# Shaping a minibinder against MraZ

The target is the transcriptional regulator MraZ from Shewanella putrefaciens: MFRGASAINLDTKGRIAIPVRYREPLQLEHQGRIVITVDIQSACLLLYPIHEWELIEAKLLKLSDTDKTQRSLKRLLLGYAHEVELDGNGRILLPPPLRQYANLDKRIMLVGQLNKFELWDEQAWLQQIDECQETIRSEELANNERLADFSL

The starting design is a minibinder of 90 residues: MSYEIKITYLDDGDVIIQIHFEDENGKKFLLEVPVEEEDKVDNYEELAEKIAEEFEEELESGLPEYQLRGFKDENGNVEFNMPVPESLLQ

Backbone model:
């Protein structure tokens, strides 16, 4: 499972180097295949190892094509979806539309999210962390029904 | 702290510098520094040694930026990926 944030760079050719610790698991368990798409709530990208993406596709297949919200979700996630492959040196190419969507500059944060990654512009990530902290400070955890029994 | 340098020359002209540090307690740090063809230098071994020395000093200083940018894996090893400092490019 993927955890923590890794500061990496976008090279002049639009590639990023996947952290060394992830290269072997991705090659062995997912044939080096990754699907990149957009997040719907934040200006970041989602990177799914191919077999995790297949689980997402199965969920998307069950959504209604006539419900406006469900159709919009499918259009965004599938319409932006691009399969890329780790090259022999652990790099992947980020397609230009995806780089534009997340407003990526040279400094990038790759954030592990258990079964997938988020990819952020570094400055946007730092701002997002501040916003996450403010959200938690402004709300008692016990008031959220799904968090009422959560403890560290 | 000790370190070992590995330099990989890629077919597209890029170079990957990897520096493996180990402290006295056996804790390991990996610094990966990609060097694009456009930033090529005359002596990658010399560049890698300068990077290693600067990074070792930053690790020992305990700068907060390292604490935020380094990733600790399941085994307690730490990984960084950083660009070549422009002051070290020719």
């Amino acid at each position: 499972m993927f955890r923590g944030a890794s500061a990496i760079n976008l090279d002049t050719k639009g590639r990023i180097a996947i952290p060394v610790r992830y290269r072997e698991p991705l090659q062995l368990e997912h044939q080096g295949r990754i699907v990149i798409t957009v997040d719907i709530q934040s200006a970041c990208l989602l990177l799914y190892p191919i077999h995790e993406w297949e689980l997402i596709e199965a969920k998307l297949l069950k959504l209604s094509d006539t419900d406006k919200t469900q159709r919009s979700l499918k259009r965004l996630l599938l319409g932006y979806a691009h399969e890329v492959e780790l090259d022999g040196n652990g790099r992947i190419l980020l397609p230009p539309p995806l780089r534009q969507y997340a407003n990526l500059d040279k400094r990038i944060m790759l954030v592990g999210q258990l079964n997938k990654f988020e990819l952020w512009d570094e400055q946007a990530w730092l701002q997002q962390i501040d916003e996450c902290q403010e959200t938690i400070r402004s709300e008692e955890l016990a008031n959220n029904e799904r968090l009422a029994d959560f403890s560290l | 702290m000790s370190y070992e340098i590995k330099i990989t020359y890629l077919d597209d002209g890029d170079v990957i510098i990897q520096i493996h540090f180990e402290d006295e307690n056996g804790k390991k740090f990996l610094l990966e520094v990609p060097v694009e063809e456009e930033d090529k230098v005359d002596n990658y071994e010399e560049l890698a040694e300068k990077i290693a020395e600067e990074f070792e000093e930053e690790l020992e200083s305990g700068l907060p930026e390292y604490q935020l940018r380094g990733f600790k894996d399941e085994n307690g090893n730490v990984e960084f990926n950083m660009p070549v400092p422009e002051s070290l490019l020719q």

The site on MraZ is rich in arginine. In the starting complex, binder Asp12 and Asp14 form salt bridges with target Arg15 and Arg91, while binder Glu32, Glu74 and Glu79 pair with target Arg23, Arg3 and Arg21, respectively. Among these charges lie patches of close packing, where binder Leu10 meets target Asn89, binder Leu30 meets target Val20, and binder Asn81 meets target Ile8.

All structures and changes in binding described here come from computation, not from measurement. Each mutant is compared with its parent, the best design up to that point.

## Acidic side chains facing the target's arginines

If you make Glu32Val and Glu65Asp together in this binder, predicted binding goes down. In the parent, Glu32 on strand 3 forms a salt bridge with target Arg23, whereas Glu65 in helix 2 has no steady partner on MraZ. The mutant cannot be placed on the target with confidence. Valine cannot replace the ion pair, which is a plausible cause, but the effects of the two mutations cannot be separated. Neither is kept.

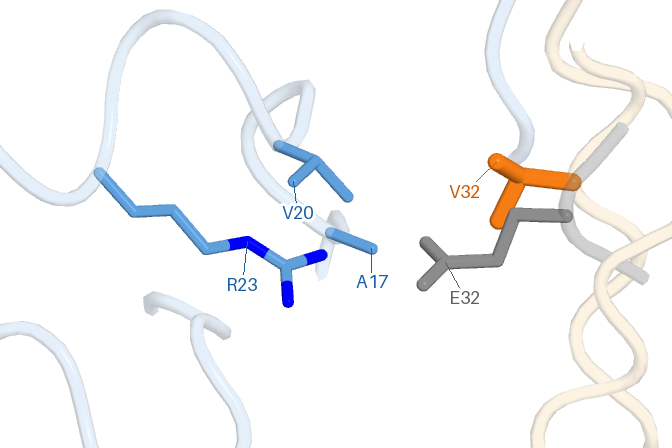
Glu32Val near target Ala17, Val20 and Arg23, with the old side chain in gray, the new one in orange and target residues in blue. Dashes in these pictures mark polar contacts in a single prediction; a bond that most other predictions lack is treated as absent in the text.

Should Asp12Gln be made, recognition of the target is expected to deteriorate. Asp12 sits in a binder loop, with its carboxylate engaging target Arg15 and Arg91. Glutamine is polar but longer and uncharged, and no reliable binding geometry emerges for the mutant. Polarity alone seems insufficient here, so Asp12 stays.

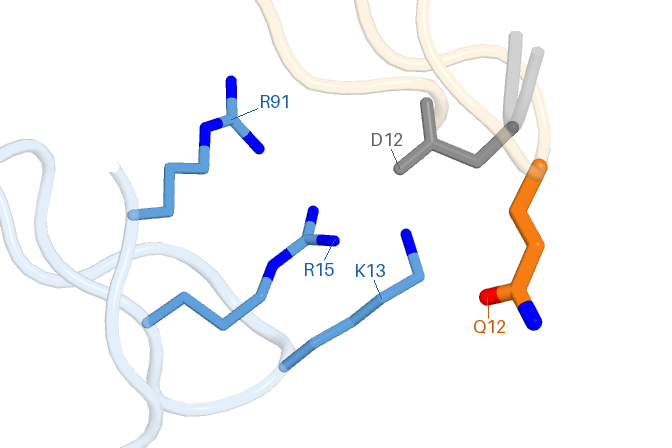
Asp12Gln with target Lys13, Arg15 and Arg91.

Per the model, binding after Glu79Met moves downward relative to the parent. Glu79, on binder strand 5, lies against target Pro19, Val20 and Arg21, hydrogen-bonds to the backbone of the last two, and pairs with the charge of Arg21. Methionine offers similar reach without the carboxylate, which probably explains why the complex becomes uncertain. Glutamate is retained.

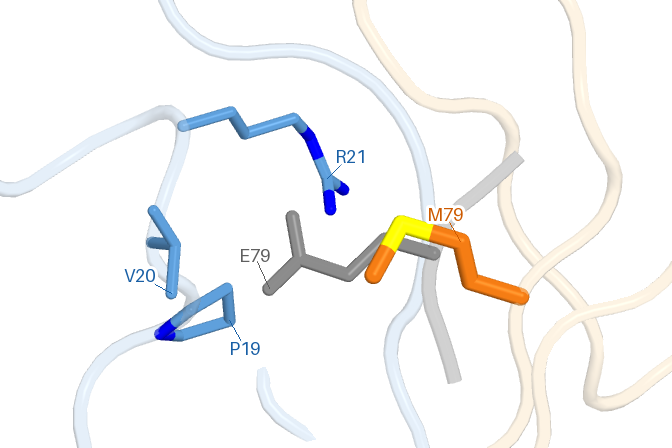
Glu79Met with target Pro19, Val20 and Arg21.

Basically, Asp12Lys pushes predicted binding downward. The binder loop now offers a positive charge where aspartate paired with target Arg15 and Arg91, and the model finds no convincing arrangement. Repulsion may contribute, but since neutral glutamine also fares worse, loss of the acid is the simpler shared explanation. The parent is unchanged.

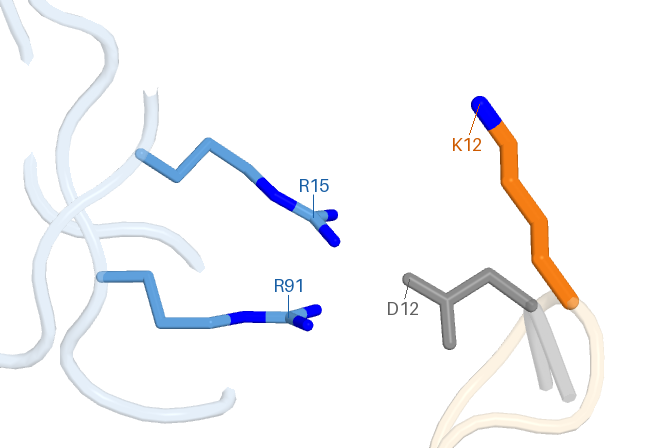
Asp12Lys, laid onto the parent's pose, with target Arg15 and Arg91.

## Along the binder's strands

If you make Asn81Gln, predicted binding to the target goes up. On binder strand 5, asparagine rests against target Ile8. Glutamine preserves that contact and adds hydrogen bonds to the backbone of target Asn9 and Ala17. The extra methylene group apparently brings the same amide chemistry within reach of the main chain. This mutant becomes the parent.

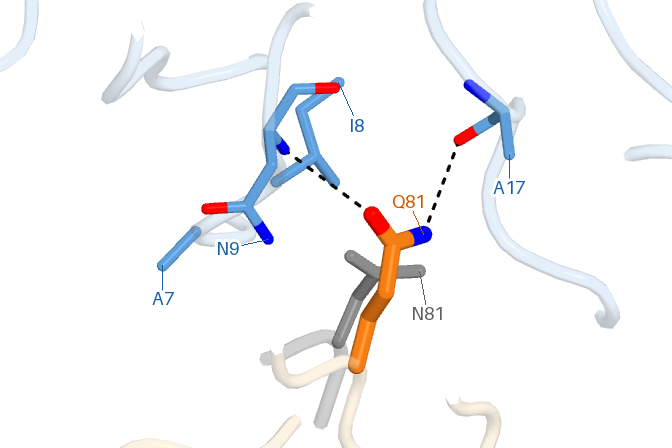
Asn81Gln with target Ala7, Ile8, Asn9 and Ala17.

Should Glu79Phe be made, modelled recognition will deteriorate. An aromatic ring can reproduce neither the binder glutamate's hydrogen bonds to the backbone of target Val20 and Arg21 nor its salt bridge, and the mutant's placement is unresolved. As with methionine, hydrophobic surface seems a poor exchange for these polar bonds. The mutation is dropped.

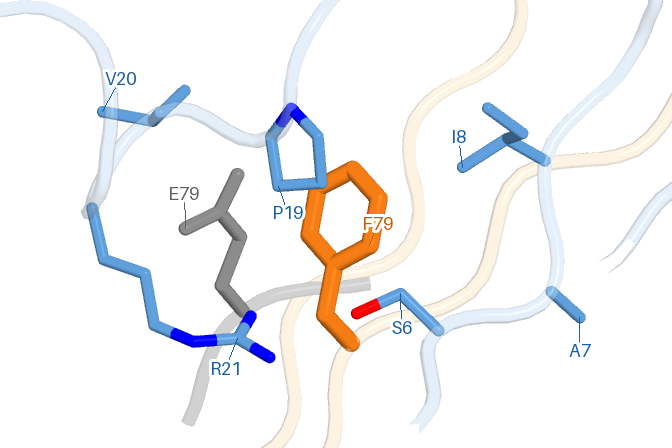
Glu79Phe with target Ser6, Ala7, Ile8, Pro19, Val20 and Arg21.

Per the model, binding after Pro34Asn and Phe71Tyr moves upward. On binder strand 3, Pro34 has no steady target contact, and its replacement only grazes target Asp11 and Arg91. On strand 4, Tyr71 keeps phenylalanine's contact with target Arg21, lies against Arg3 and Gly4, and hydrogen-bonds to the Arg3 backbone, presumably through its hydroxyl. Elsewhere, binder Ile16 comes to rest on target Asn89, while binder Gln81 loses its bond to target Asn9. Either mutation could be responsible for the gain, and both are carried forward.

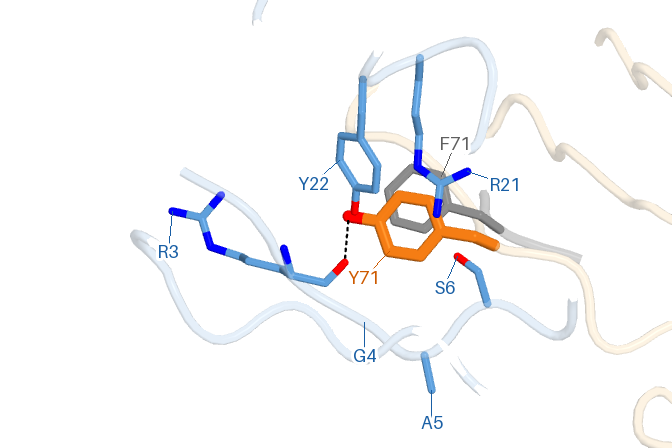
Phe71Tyr with target Arg3, Gly4, Ala5, Ser6, Arg21 and Tyr22.

Phe29Tyr leaves predicted binding basically where it is. Although this position belongs to binder strand 3, neither ring makes lasting contact with MraZ, so the added hydroxyl has no evident partner there. The parent keeps phenylalanine.

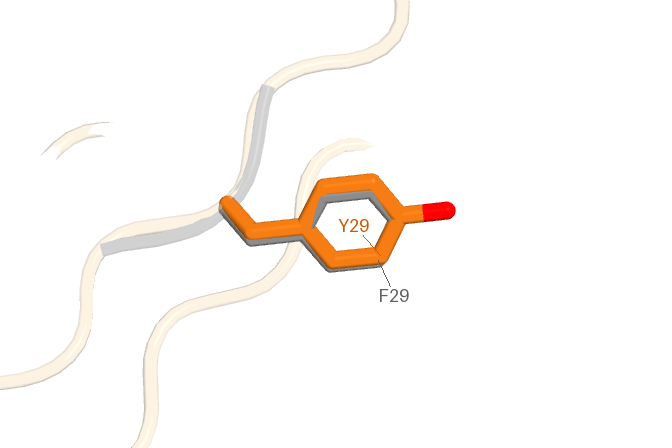
Phe29Tyr, with no target residue close enough to be drawn.

## The loops and the surrounding scaffold

If you make Asp12Thr and Tyr71Lys together, predicted binding goes down sharply. The first mutation removes the binder acid that pairs with target Arg15 and Arg91. The second replaces the ring lying against target Arg3, Gly4 and Arg21 with a positive charge. No dependable complex results. Both changes look ill suited to an arginine-rich surface, though their shares of the loss are unknown, and neither is kept.

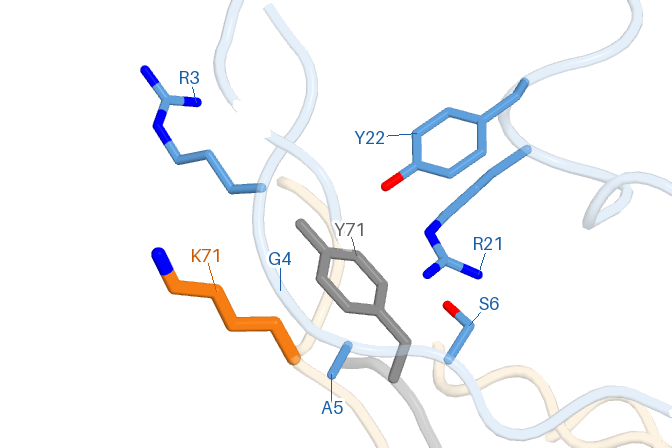
Tyr71Lys, laid onto the parent's pose, with target Arg3, Gly4, Ala5, Ser6, Arg21 and Tyr22.

Should Leu63Asn be made, recognition is predicted to improve. Neither side chain at this binder loop position steadily touches the target, but nearby binder Glu65 gains a salt bridge with target Arg107. The altered loop may help present helix 2 to MraZ, although that link is only an inference. Asn63 joins the parent.

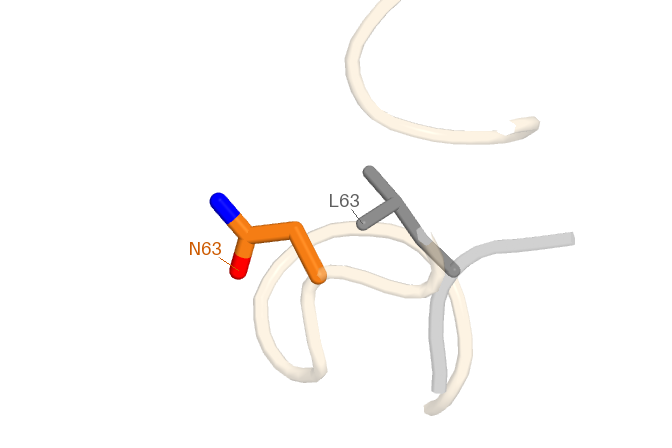
Leu63Asn, with the old binder laid onto the new pose and no target residue near enough to be drawn.

Per the model, binding after Leu10Lys and Glu38Val moves far downward. In the parent, Leu10 on strand 1 sits against target Asn89, and loop residue Glu38 now pairs with target Lys13. The mutant has no well-defined position on MraZ. Lost packing, a lost ion pair and a more positive binder facing a basic site could all contribute. Both mutations are discarded.

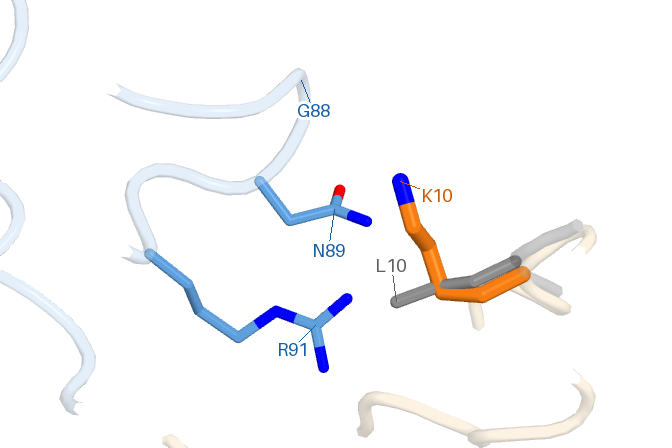
Leu10Lys with target Gly88, Asn89 and Arg91.

Basically, Glu58Lys pushes computed binding neither way. Position 58 lies in binder helix 1 and has no steady target contact with either charge, suggesting that a charge reversal matters little away from the interface. The parent stands.

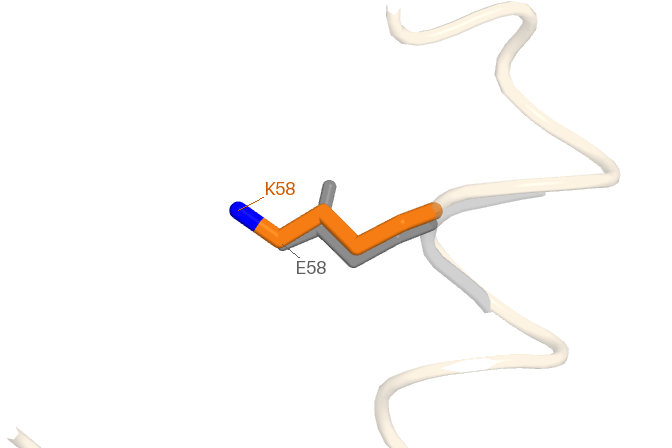
Glu58Lys, with no target residue close enough to appear.

If you make Phe29Tyr together with Val78Ser, predicted binding goes up. These positions, on binder strands 3 and 5, have no persistent partner on MraZ before or after, so the contacts do not explain the gain. Phe29Tyr alone is about neutral in an earlier parent, which hints at Val78Ser or at the combination. Both pass into the new parent.

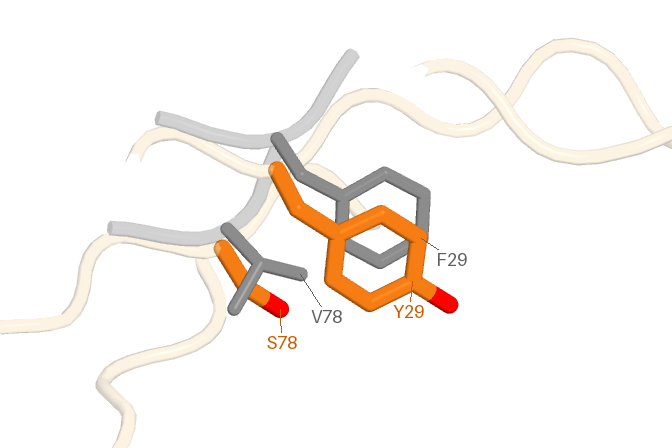
Phe29Tyr and Val78Ser, with no target residue near enough to be drawn.

## Around target Arg21 and Thr12

Should Tyr71Glu and Glu79Thr be made, predicted recognition will deteriorate greatly. In this parent, Tyr71 lies against target Gly4 and Arg21. Glutamate in its place forms a salt bridge with Arg21 and hydrogen-bonds to the side chain and backbone of target Ser6. Binder Thr79, however, only brushes Arg21, giving up the salt bridge, the backbone hydrogen bonds and the packing against target Pro19 and Val20. Supplying an acid from another position apparently cannot make up for what the two original residues provide, and the parent keeps both.

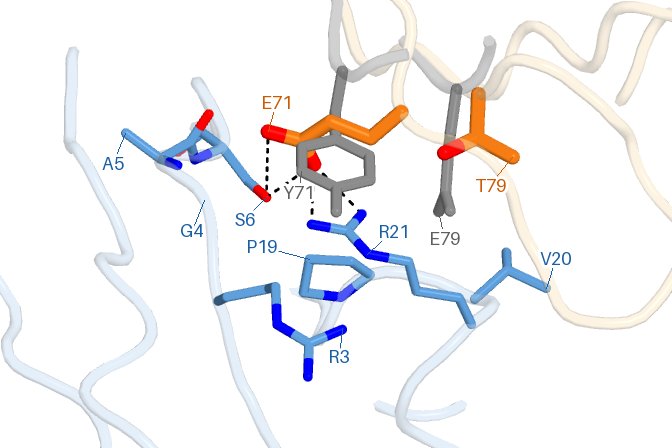
Tyr71Glu and Glu79Thr with target Arg3, Gly4, Ala5, Ser6, Pro19, Val20 and Arg21.

Per the model, binding after Glu36His moves steeply downward. Glu36, in a binder loop, sits close to the like charge of target Asp11, but it also hydrogen-bonds to the side chain and backbone of target Thr12 and pairs with Lys13. With histidine, the model settles on no trustworthy complex. The favorable bonds probably outweigh the nearby repulsion, and a mostly neutral ring is unlikely to reproduce them. Glu36 stays.

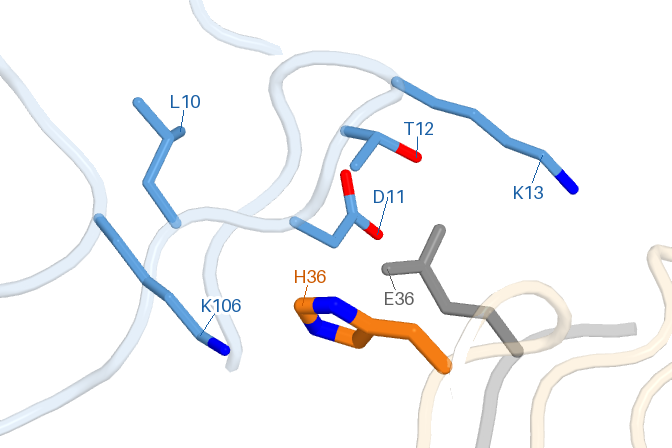
Glu36His with target Leu10, Asp11, Thr12, Lys13 and Lys106.

## The whole interface

The best design carries Phe29Tyr, Pro34Asn, Leu63Asn, Phe71Tyr, Val78Ser and Asn81Gln. It is predicted to bind far better than the starting design, and its interface is modelled with confidence.

Its sequence is: MSYEIKITYLDDGDVIIQIHFEDENGKKYLLEVNVEEEDKVDNYEELAEKIAEEFEEELESGNPEYQLRGYKDENGNSEFQMPVPESLLQ

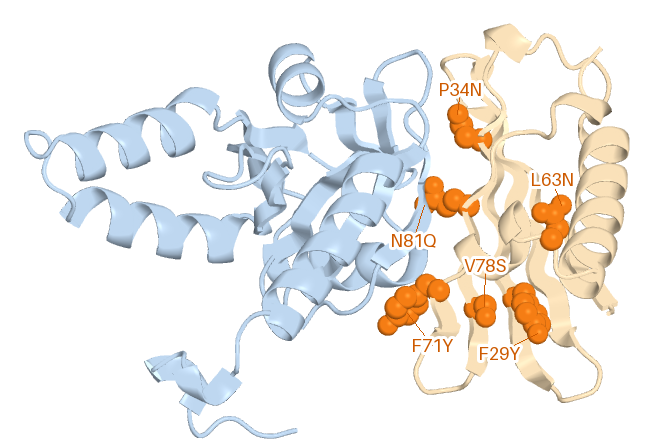
The final complex, with the target in pale blue, the binder in pale orange and side chains that differ from the start as orange spheres.

The predictions favor a binder that meets the basic surface of MraZ with well-placed carboxylates. Single mutations make the clearest case for binder Asp12 against target Arg15 and Arg91, Glu36 against target Thr12 and Lys13, and Glu79 against target Val20 and Arg21. Binder Asp14, Glu32, Glu38 and Glu65 extend this charge pairing, though none is tested alone.

Among uncharged positions, the predictions favor glutamine at 81, long enough to reach the backbone of target Ala17. The best design also keeps a tyrosine ring at 71 against target Gly4 and Arg21, aliphatic side chains at 10 and 16 against target Asn89, and leucine at 30 against target Val20. Changes outside the contact surface, such as Leu63Asn, can help as well. The changes to avoid, according to the model, are exchanging interface acids for neutral or hydrophobic side chains, placing lysine opposite the target's arginines, and removing a well-bonded acid merely because a like charge lies nearby.